The target is the bacterial type VI secretion system-associated protein TagF.

Target sequence: MKKFQLQFQPEYLNQSKYGSITAPVFFDWGDRQFPELGWSDFPVDIVEWWLNALSKMILENRDEGELSFMDGPHLIRLYRTSDTNFEFVCINRVPDMASIDLIEETEFVRNVDLGVLCSELLKTAQNIVFSCEKRNYQSKELDLLRESIKHFKNIVIN

Starting minibinder sequence: MDELEYLIRIYRSKYRQYNLIKRLKYKSGTEPTEAEKKLLEELSQKMAILADKIKDVVENMKKEQ

Backbone model:
């Protein structure tokens, strides 16, 4: 049985000449990945956004939230279905050129345990920071990620 | 693709989506729904972050002189 994981591939972590940090980061259920296997994006930025989104859902007792990506038209809408379970609605926003419209296409839906989501997100965020520090990458976004990890830990551990 | 071109491409993609929604509301003569307002705000925030990254890249390119 395949388990939900948040994947980060540090072997492809790179800081470009002028400072941009990129790496593959994606959600993985084994049979499906979102956005896709090996999706490269700005891991420092987007994982920081995901930590803050989930922190807000927990602290404000919200039943809905959103995890989005910086590159591409990809997002996940989270819907709380129980005290311990979220429904992940994996969505692409695509232009419809015929109607000059922006539409949302649901690719698939999955359920994820809150505890598992929190542990996977925290683990992945810490691995991104560790991997960047190992390579002496620096950025203001990395400072923000460190602060968001600290805040998130206080929420989920306490 | 170089770093600046990559960032500009992503920015322009968000800008196109933003303008598509604005055009739809203009065409229909209606105010944005709450969902549409949230999406416009999200796109605006991403464009601001990307603009800041572009600014940083341009400033670092100037330091190479």

Every structure and binding effect described here is computed, and none has been measured.

## Trial 1

What does Glu42Asp + Lys46Asn do to the starting design? Both edits lie in the binder's second helix. Glu42 forms a salt bridge with target Arg93, while Lys46 packs against target Trp49 and hydrogen-bonds to Ser68 and the Phe69 backbone.

Predicted binding is much weaker, so the starting design remains the running best. Asp42 loses the bridge but stays near the like-charged target Glu66, and Asn46 keeps only the packing. Asparagine is probably too short to reach lysine's partners, though the two edits are not separated here.

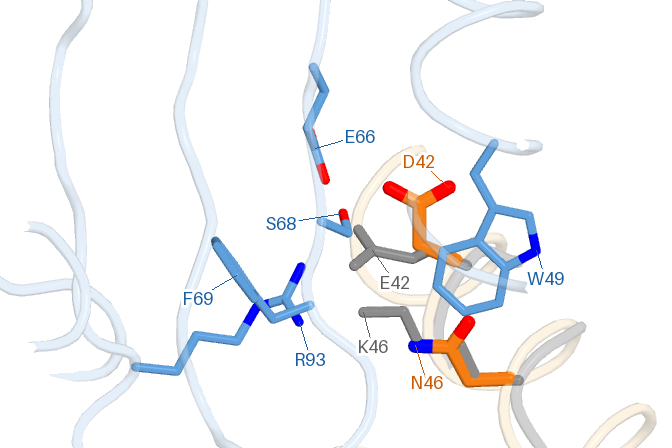
Lys46Asn and Glu42Asp with target Trp49, Glu66, Ser68, Phe69 and Arg93; old side chains are gray, new ones orange and target residues blue. Throughout, dashed lines are the polar contacts of just the one model drawn; a bond that most other predictions lack is treated as absent in the text.

## Trial 2

How does Leu7Gln + Lys27Glu + Glu42Gln + Ile49Pro fare? In the first helix, Leu7 rests on target Phe42 and Lys27 has no steady partner. In the second, Glu42 pairs with target Arg93 and Ile49 packs against target Trp49.

The design ranks far worse, and the model cannot place it with confidence. Proline lacks the backbone hydrogen a helix needs, so Pro49 may distort the second helix. Polar Gln7 may also suit an aromatic ring less well than leucine.

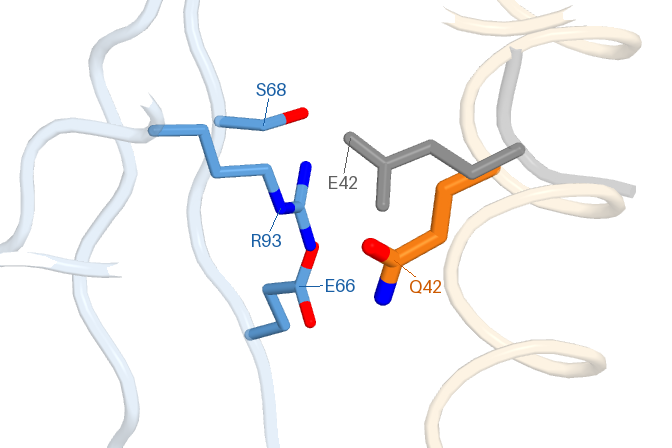
Glu42Gln, laid onto the earlier design's pose, with target Glu66, Ser68 and Arg93.

## Trial 3

What follows from Asp52Thr + Met61Ile, both in the second helix? Asp52 makes a salt bridge with target Lys140, and Met61 lies against target Tyr18.

The predicted effect is negative. Ile61 still touches Tyr18, but Thr52 has no steady partner, and binder Asp56 also lets go of Lys140. Losing this charge pairing is a plausible cause, although branched isoleucine may also fit less well than flexible methionine.

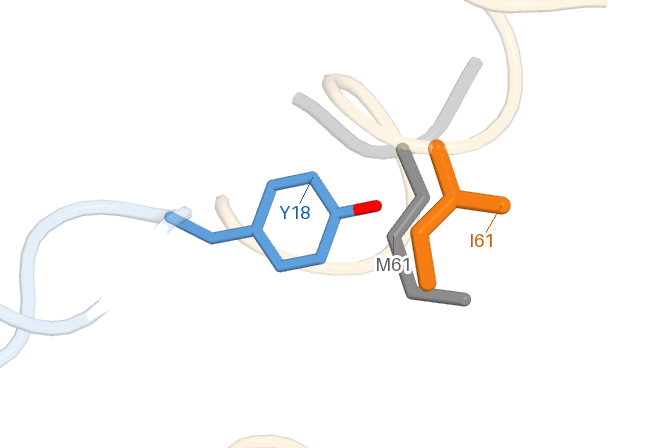
Met61Ile beside target Tyr18.

## Trial 4

Is Tyr6His + Gln17Phe + Lys25His + Glu36Val a gain or a loss? In the first helix, Tyr6 packs on target Phe42 and hydrogen-bonds to Asp71, and Gln17 touches target Leu102. Lys25, in the same helix, and Glu36, in the second, make no lasting contact.

It is a predicted gain, and all four edits enter the running best. Phe17 packs against target Pro95 and Leu102, His25 reaches target Ile100, and binder Leu20 picks up target Met97. His6 only grazes its old partners, and Val36 has none. Better coverage of the nonpolar patch from Pro95 to Leu102 probably helps, but no single edit can take the credit.

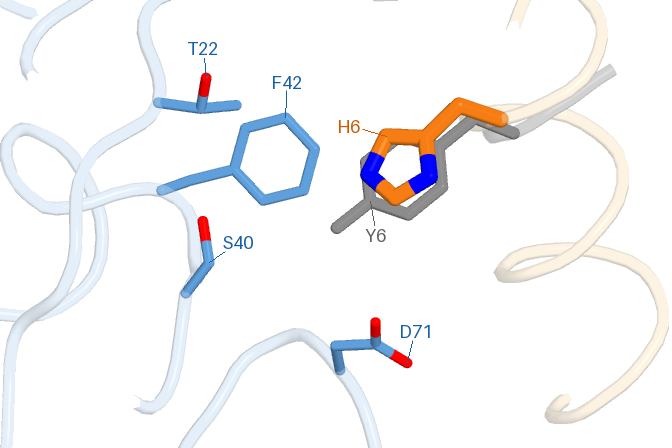
Tyr6His with target Thr22, Ser40, Phe42 and Asp71.

## Trial 5

What happens with Ile10His + Thr30Met + Thr33Arg + Ile49Leu? Ile10, in the first helix, packs on target Phe42 and Asp71. In the connecting loop, Thr30 touches target Ile100 and Thr33 brushes Asp101. Ile49, in the second helix, meets target Trp49 and Met70.

The design is far less likely to bind, by the model, and has no dependable pose. A polar ring at position 10 may fit poorly where a compact hydrocarbon sat, though the other edits could contribute.

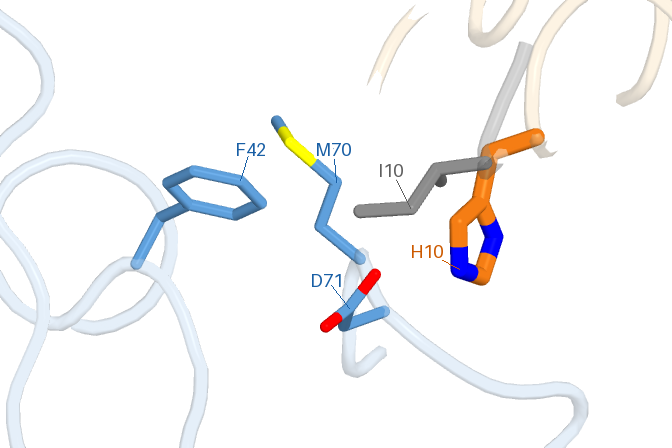
Ile10His with target Phe42, Met70 and Asp71.

## Trial 6

How does His25Leu + Met61Leu compare with the running best? His25, in the first helix, touches target Ile100, and Met61, in the second, touches target Tyr18.

It ranks worse. Both leucines keep those partners, so the direct contacts do not explain the result. Elsewhere, binder Glu3 loses its hydrogen bond to the target Lys17 backbone, and binder Lys46 regains target Ser68 but nears the like-charged Arg93, suggesting a small shift in seating.

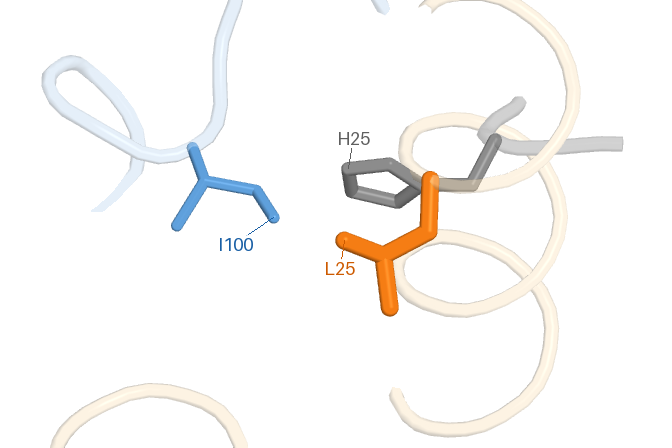
His25Leu beside target Ile100.

## Trial 7

What is the effect of Leu20Phe + Glu42Leu? Leu20, in the first helix, sits against target Pro95 and Met97. Glu42, in the second, bridges to target Arg93 near Glu66.

The predicted loss is large, and the binder's position becomes uncertain. Phenylalanine may be too bulky for leucine's place, and Leu42 would bring a nonpolar group between charged target residues. Either could be responsible.

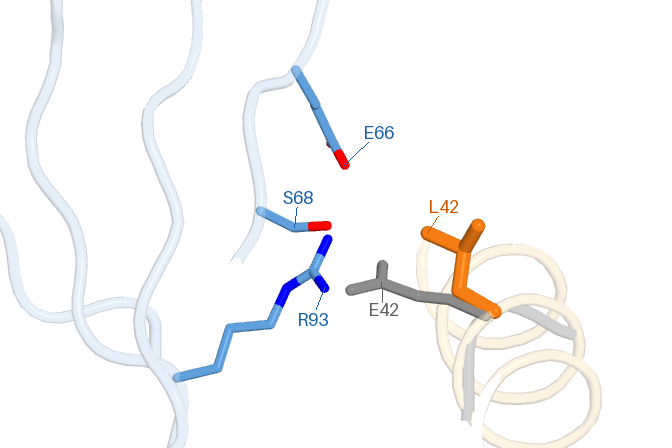
Glu42Leu, laid onto the earlier design's pose, with target Glu66, Ser68 and Arg93.

## Trial 8

Where does His25Trp + Thr30Phe + Glu42Asn + Asp56Ser rank? His25 in the first helix and Thr30 in the loop both touch target Ile100. In the second helix, Glu42 pairs with target Arg93 and Asp56 with target Lys140.

It ranks far worse. Trp25 stays on Ile100, but Phe30 and Ser56 have no steady partners and Asn42 only skims the target. Binder Lys46 also loses the target Phe69 backbone, and binder Ile49 leaves target Met70. These losses probably add up to a loosened second helix.

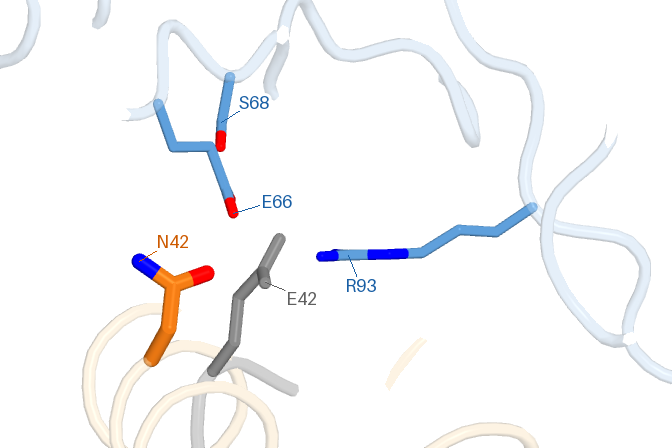
Glu42Asn with target Glu66, Ser68 and Arg93.

## Trial 9

What does the model make of Leu7Asn + Lys46Glu? Leu7, in the first helix, packs on target Phe42. Lys46, in the second, lies on target Trp49 and hydrogen-bonds to the Phe69 backbone.

The predicted effect is strongly negative, with no reliable placement. Glutamate cannot donate a hydrogen bond to a backbone carbonyl as lysine can, and asparagine offers Phe42 little nonpolar surface. Both edits echo earlier losses at these positions.

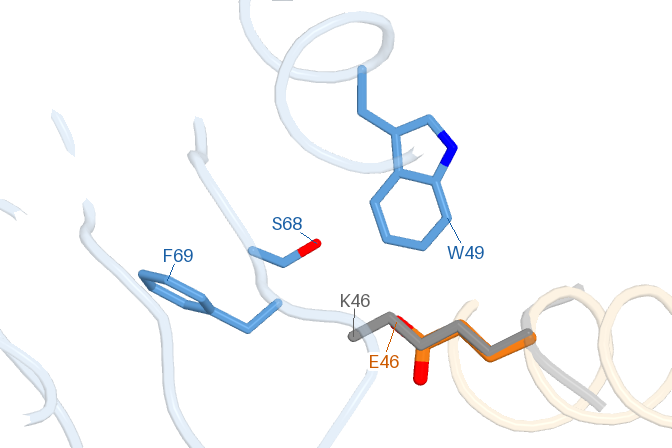
Lys46Glu, laid onto the earlier design's pose, with target Trp49, Ser68 and Phe69.

## Trial 10

How does Glu3Arg + Ile10Val + Phe17Gln + Asp56Val turn out? In the first helix, Glu3 hydrogen-bonds to the target backbone from Lys17 to Ser20 and to the Ser20 side chain. Ile10 touches target Phe42 and Asp71, and Phe17 covers target Pro95 and Leu102. Asp56, in the second helix, pairs with target Lys140.

Predicted binding is far weaker, and no trustworthy pose emerges. A carboxylate can accept hydrogen bonds from a run of backbone amides, whereas arginine's side chain is a donor. That makes Glu3Arg a likely contributor, alongside reduced packing and a removed charge.

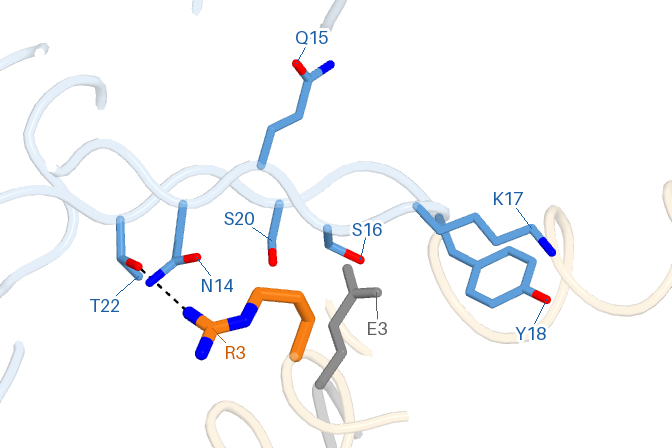
Glu3Arg with target Asn14, Gln15, Ser16, Lys17, Tyr18, Ser20 and Thr22.

## Trial 11

What comes of Glu3Asp + Glu42Ile + Asp52Glu + Glu64Asp? Glu3, in the first helix, holds the target backbone from Lys17 to Ser20. In the second helix, Glu42 pairs with target Arg93, Asp52 with Lys140, and Glu64 with Lys17 while also bonding to Tyr18.

This is a large predicted loss, and the model settles on no clear arrangement. Three edits keep their charge and change only length, so reach may matter, particularly at position 3. However, Glu42Ile removes a charge and clouds that reading.

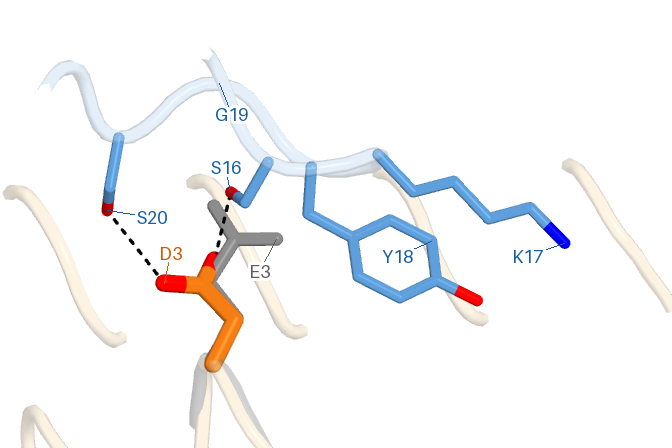
Glu3Asp with target Ser16, Lys17, Tyr18, Gly19 and Ser20.

## Trial 12

Does Leu24Gln + Val57Gly change the picture? Leu24, in the first helix, packs on target Ile100, and Val57, in the second, on target Tyr18.

The design becomes much less likely to bind, by the model. Gln24 only grazes target Met97, and Gly57 hardly meets Tyr18. Binder Glu3 also loses its backbone bonds to target Lys17 and Tyr18. Glycine removes a side chain and tends to loosen helices, so it may unsettle this end of the interface while Gln24 gives up packing at the other.

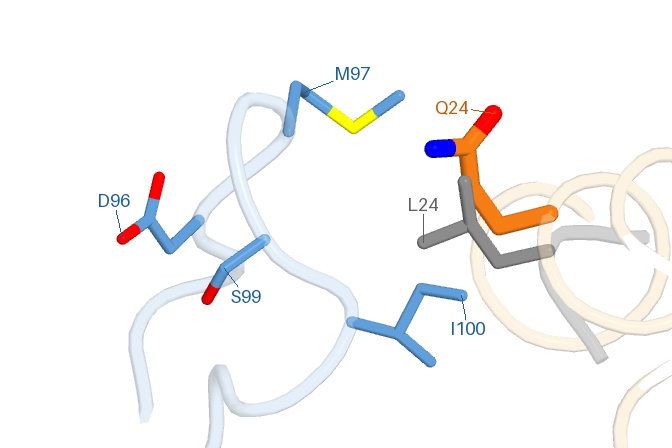
Leu24Gln with target Asp96, Met97, Ser99 and Ile100.

## Trial 13

What results from Leu39Asn + Leu50Ala in the second helix? Leu39 packs against target Arg93 and Leu102, and Leu50 against target Met70.

Predicted binding is weaker. Asn39 keeps Leu102 and hydrogen-bonds to target Asp101, but Ala50 scarcely reaches Met70. Binder Lys14 loses its bond to the Met70 backbone, and binder Lys46 loses target Trp49 and Phe69. A poorer fit around Met70 seems to outweigh the new contacts.

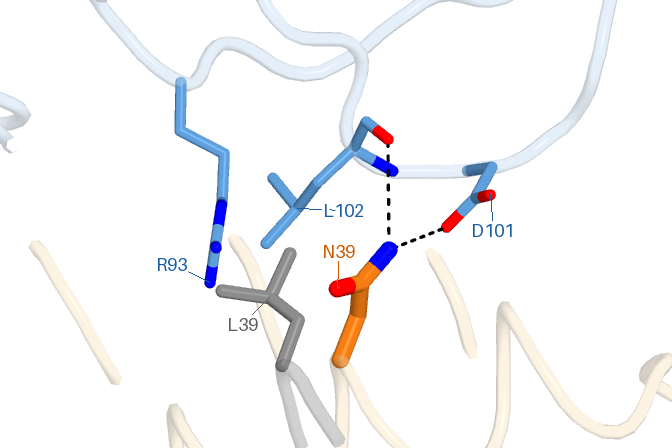
Leu39Asn with target Arg93, Asp101 and Leu102.

## Trial 14

How does the binder respond to Glu3Leu + Thr30Phe + Lys53Glu + Asn60Met? Glu3, in the first helix, bonds to the target backbone from Lys17 to Ser20, and loop residue Thr30 touches target Ile100. In the second helix, Lys53 bridges target Asp45 and Glu141, and Asn60 bonds to the target Tyr18 backbone.

It ranks far worse and cannot be positioned reliably. Leucine and methionine cannot reproduce the old side-chain hydrogen bonds, and Glu53 would face two acidic residues. Any of these could account for the outcome.

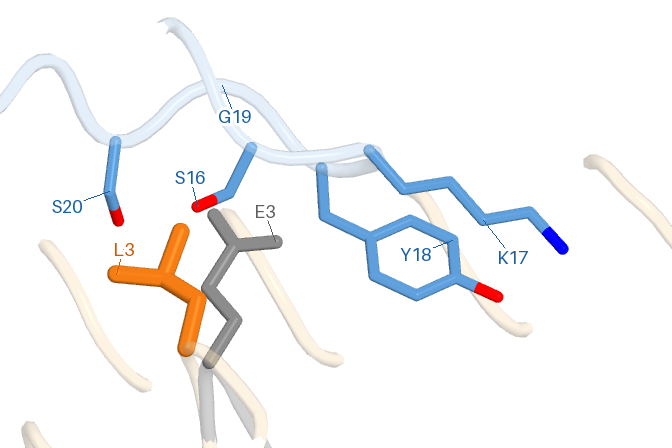
Glu3Leu, laid onto the earlier design's pose, with target Ser16, Lys17, Tyr18, Gly19 and Ser20.

## Trial 15

What about Ile10Thr + Leu20Gln + Lys46His + Glu64Ala? In the first helix, Ile10 packs on target Phe42 and Asp71, and Leu20 on Pro95 and Met97. In the second, Lys46 engages target Trp49 and Phe69, and Glu64 engages target Lys17 and Tyr18.

The predicted effect is heavily negative, leaving the pose in doubt. Two nonpolar contacts turn polar, histidine lacks lysine's reach, and alanine cannot form a salt bridge. The harm is probably shared.

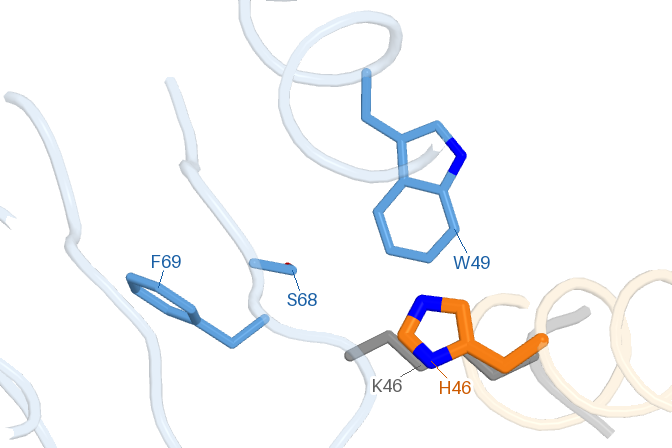
Lys46His with target Trp49, Ser68 and Phe69.

## Trial 16

What does Ile21Val + Lys27Ala do? Both residues lie in the first helix, and neither has a steady target partner in the running best.

The design ranks about the same, and the edits are not kept. Neither new residue engages the target, which probably explains the tolerance. Binder His25 slips off target Ile100 while binder Lys46 gains target Ser68, with no clear net effect.

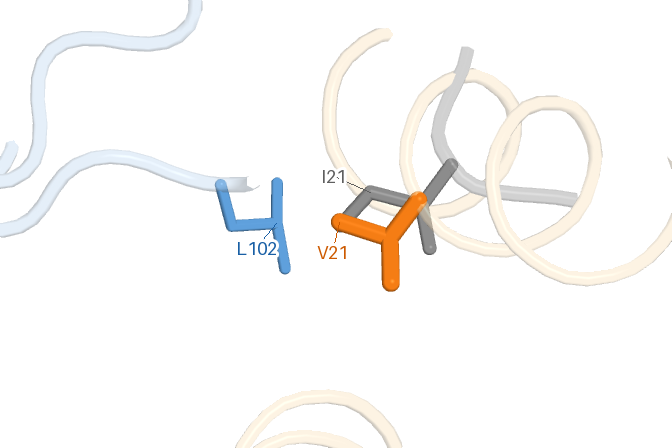
Ile21Val near target Leu102.

## Trial 17

How does Gln45Phe + Asn60Gln, in the second helix, compare? Gln45 has no lasting target contact, while Asn60 packs on target Tyr18 and hydrogen-bonds to its backbone.

Predicted binding is stronger, and both edits join the running best. Phe45 packs against target Trp49, Gln60 preserves asparagine's contacts, and binder Asp56 no longer sits near the like-charged target Glu141. The new aromatic packing is the likeliest reason, although neither edit is tested alone.

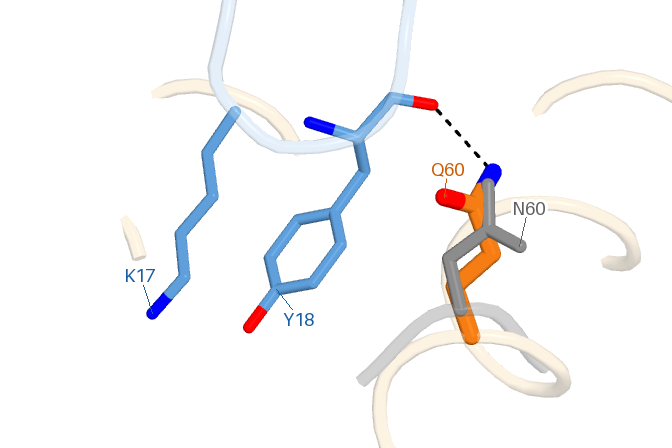
Asn60Gln with target Lys17 and Tyr18.

## Trial 18

What is the outcome of Leu39Tyr + Glu42Asp? In the second helix, Leu39 packs against target Arg93 and Glu42 forms a salt bridge with it.

Predicted binding is essentially unchanged, so the running best stands. Tyr39 covers target Arg93 and Leu102, while Asp42 gives up the bridge and no longer crowds target Glu66. Either the bridge is dispensable or tyrosine compensates for it. This suggests that Lys46Asn is the costlier edit in trial 1, though the backgrounds differ.

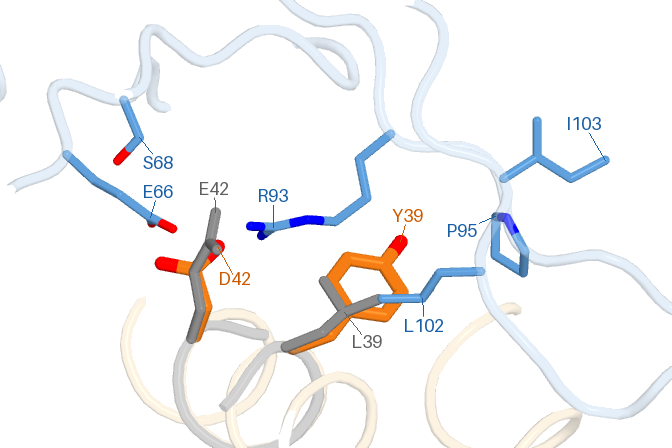
Leu39Tyr and Glu42Asp with target Glu66, Ser68, Arg93, Pro95, Leu102 and Ile103.

## Trial 19

How does Ile10His + Phe17Met + Lys53Arg + Glu64Ile fare? In the first helix, Ile10 packs on target Phe42 and Asp71, and Phe17 now lies on Arg93, Pro95 and Ile103. In the second, Lys53 bridges target Asp45 and Glu141, and Glu64 holds target Lys17 and Tyr18.

The model finds it far less likely to bind and gives it no convincing placement. Ile10His again appears in a large loss, and Ile64 cannot make glutamate's polar contacts. Arg53 keeps its charge, but its own effect cannot be separated.

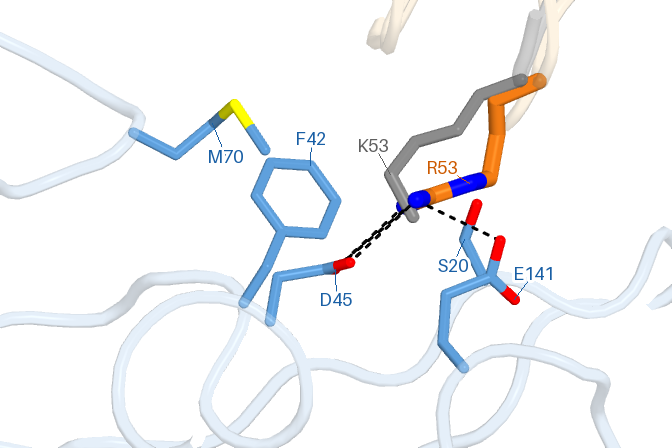
Lys53Arg with target Ser20, Phe42, Asp45, Met70 and Glu141.

## What TagF wants from a binder

The overall best design comes from trial 17 and carries Tyr6His + Gln17Phe + Lys25His + Glu36Val + Gln45Phe + Asn60Gln. It ranks better than the start, and its interface is predicted with confidence.

Final sequence: MDELEHLIRIYRSKYRFYNLIKRLHYKSGTEPTEAVKKLLEELSFKMAILADKIKDVVEQMKKEQ

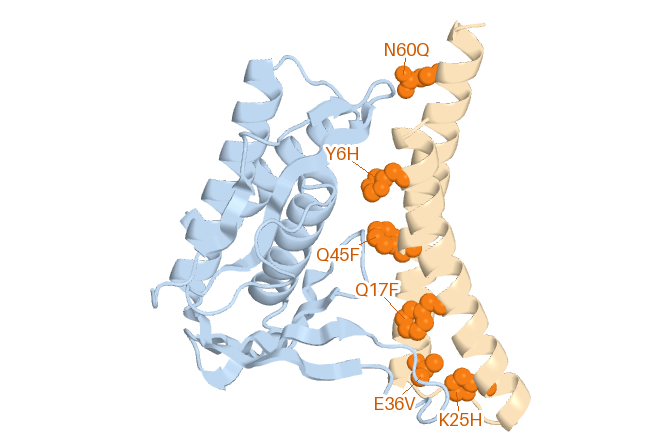
The whole final complex, with the target pale blue, the binder pale orange and side chains that differ from the start as orange spheres.

Because edits always come in groups, these preferences are inferences. The predictions favor nonpolar side chains on the target's hydrophobic patches. Binder Leu7 and Ile10 cover target Phe42, binder Phe17, Leu20 and Leu24 line the target stretch from Pro95 to Ile103, and binder Phe45, Ile49 and Leu50 cover target Trp49 and Met70. Binder Val57 and Met61 pack on target Tyr18. The aromatic rings at binder positions 17 and 45 each arrive with a predicted gain.

The predictions also favor polar groups with the right charge and reach. Binder Glu3 holds the target backbone from Lys17 to Ser20, and binder Lys14, Lys46 and Gln60 bond to the backbones of target Met70, Phe69 and Tyr18, respectively. Binder Lys53 faces target Asp45 and Glu141, binder Asp52 and Asp56 face target Lys140, and binder Glu64 faces target Lys17.

Binder positions 21 and 27 appear tolerant, and position 42 accepts aspartate alongside Tyr39. The predictions disfavor replacing Glu3, Ile10 or Lys46, removing or reversing the charges at positions 52, 53, 56 and 64, making the packing residues at 7, 20 and 24 polar, and putting proline or glycine into the second helix.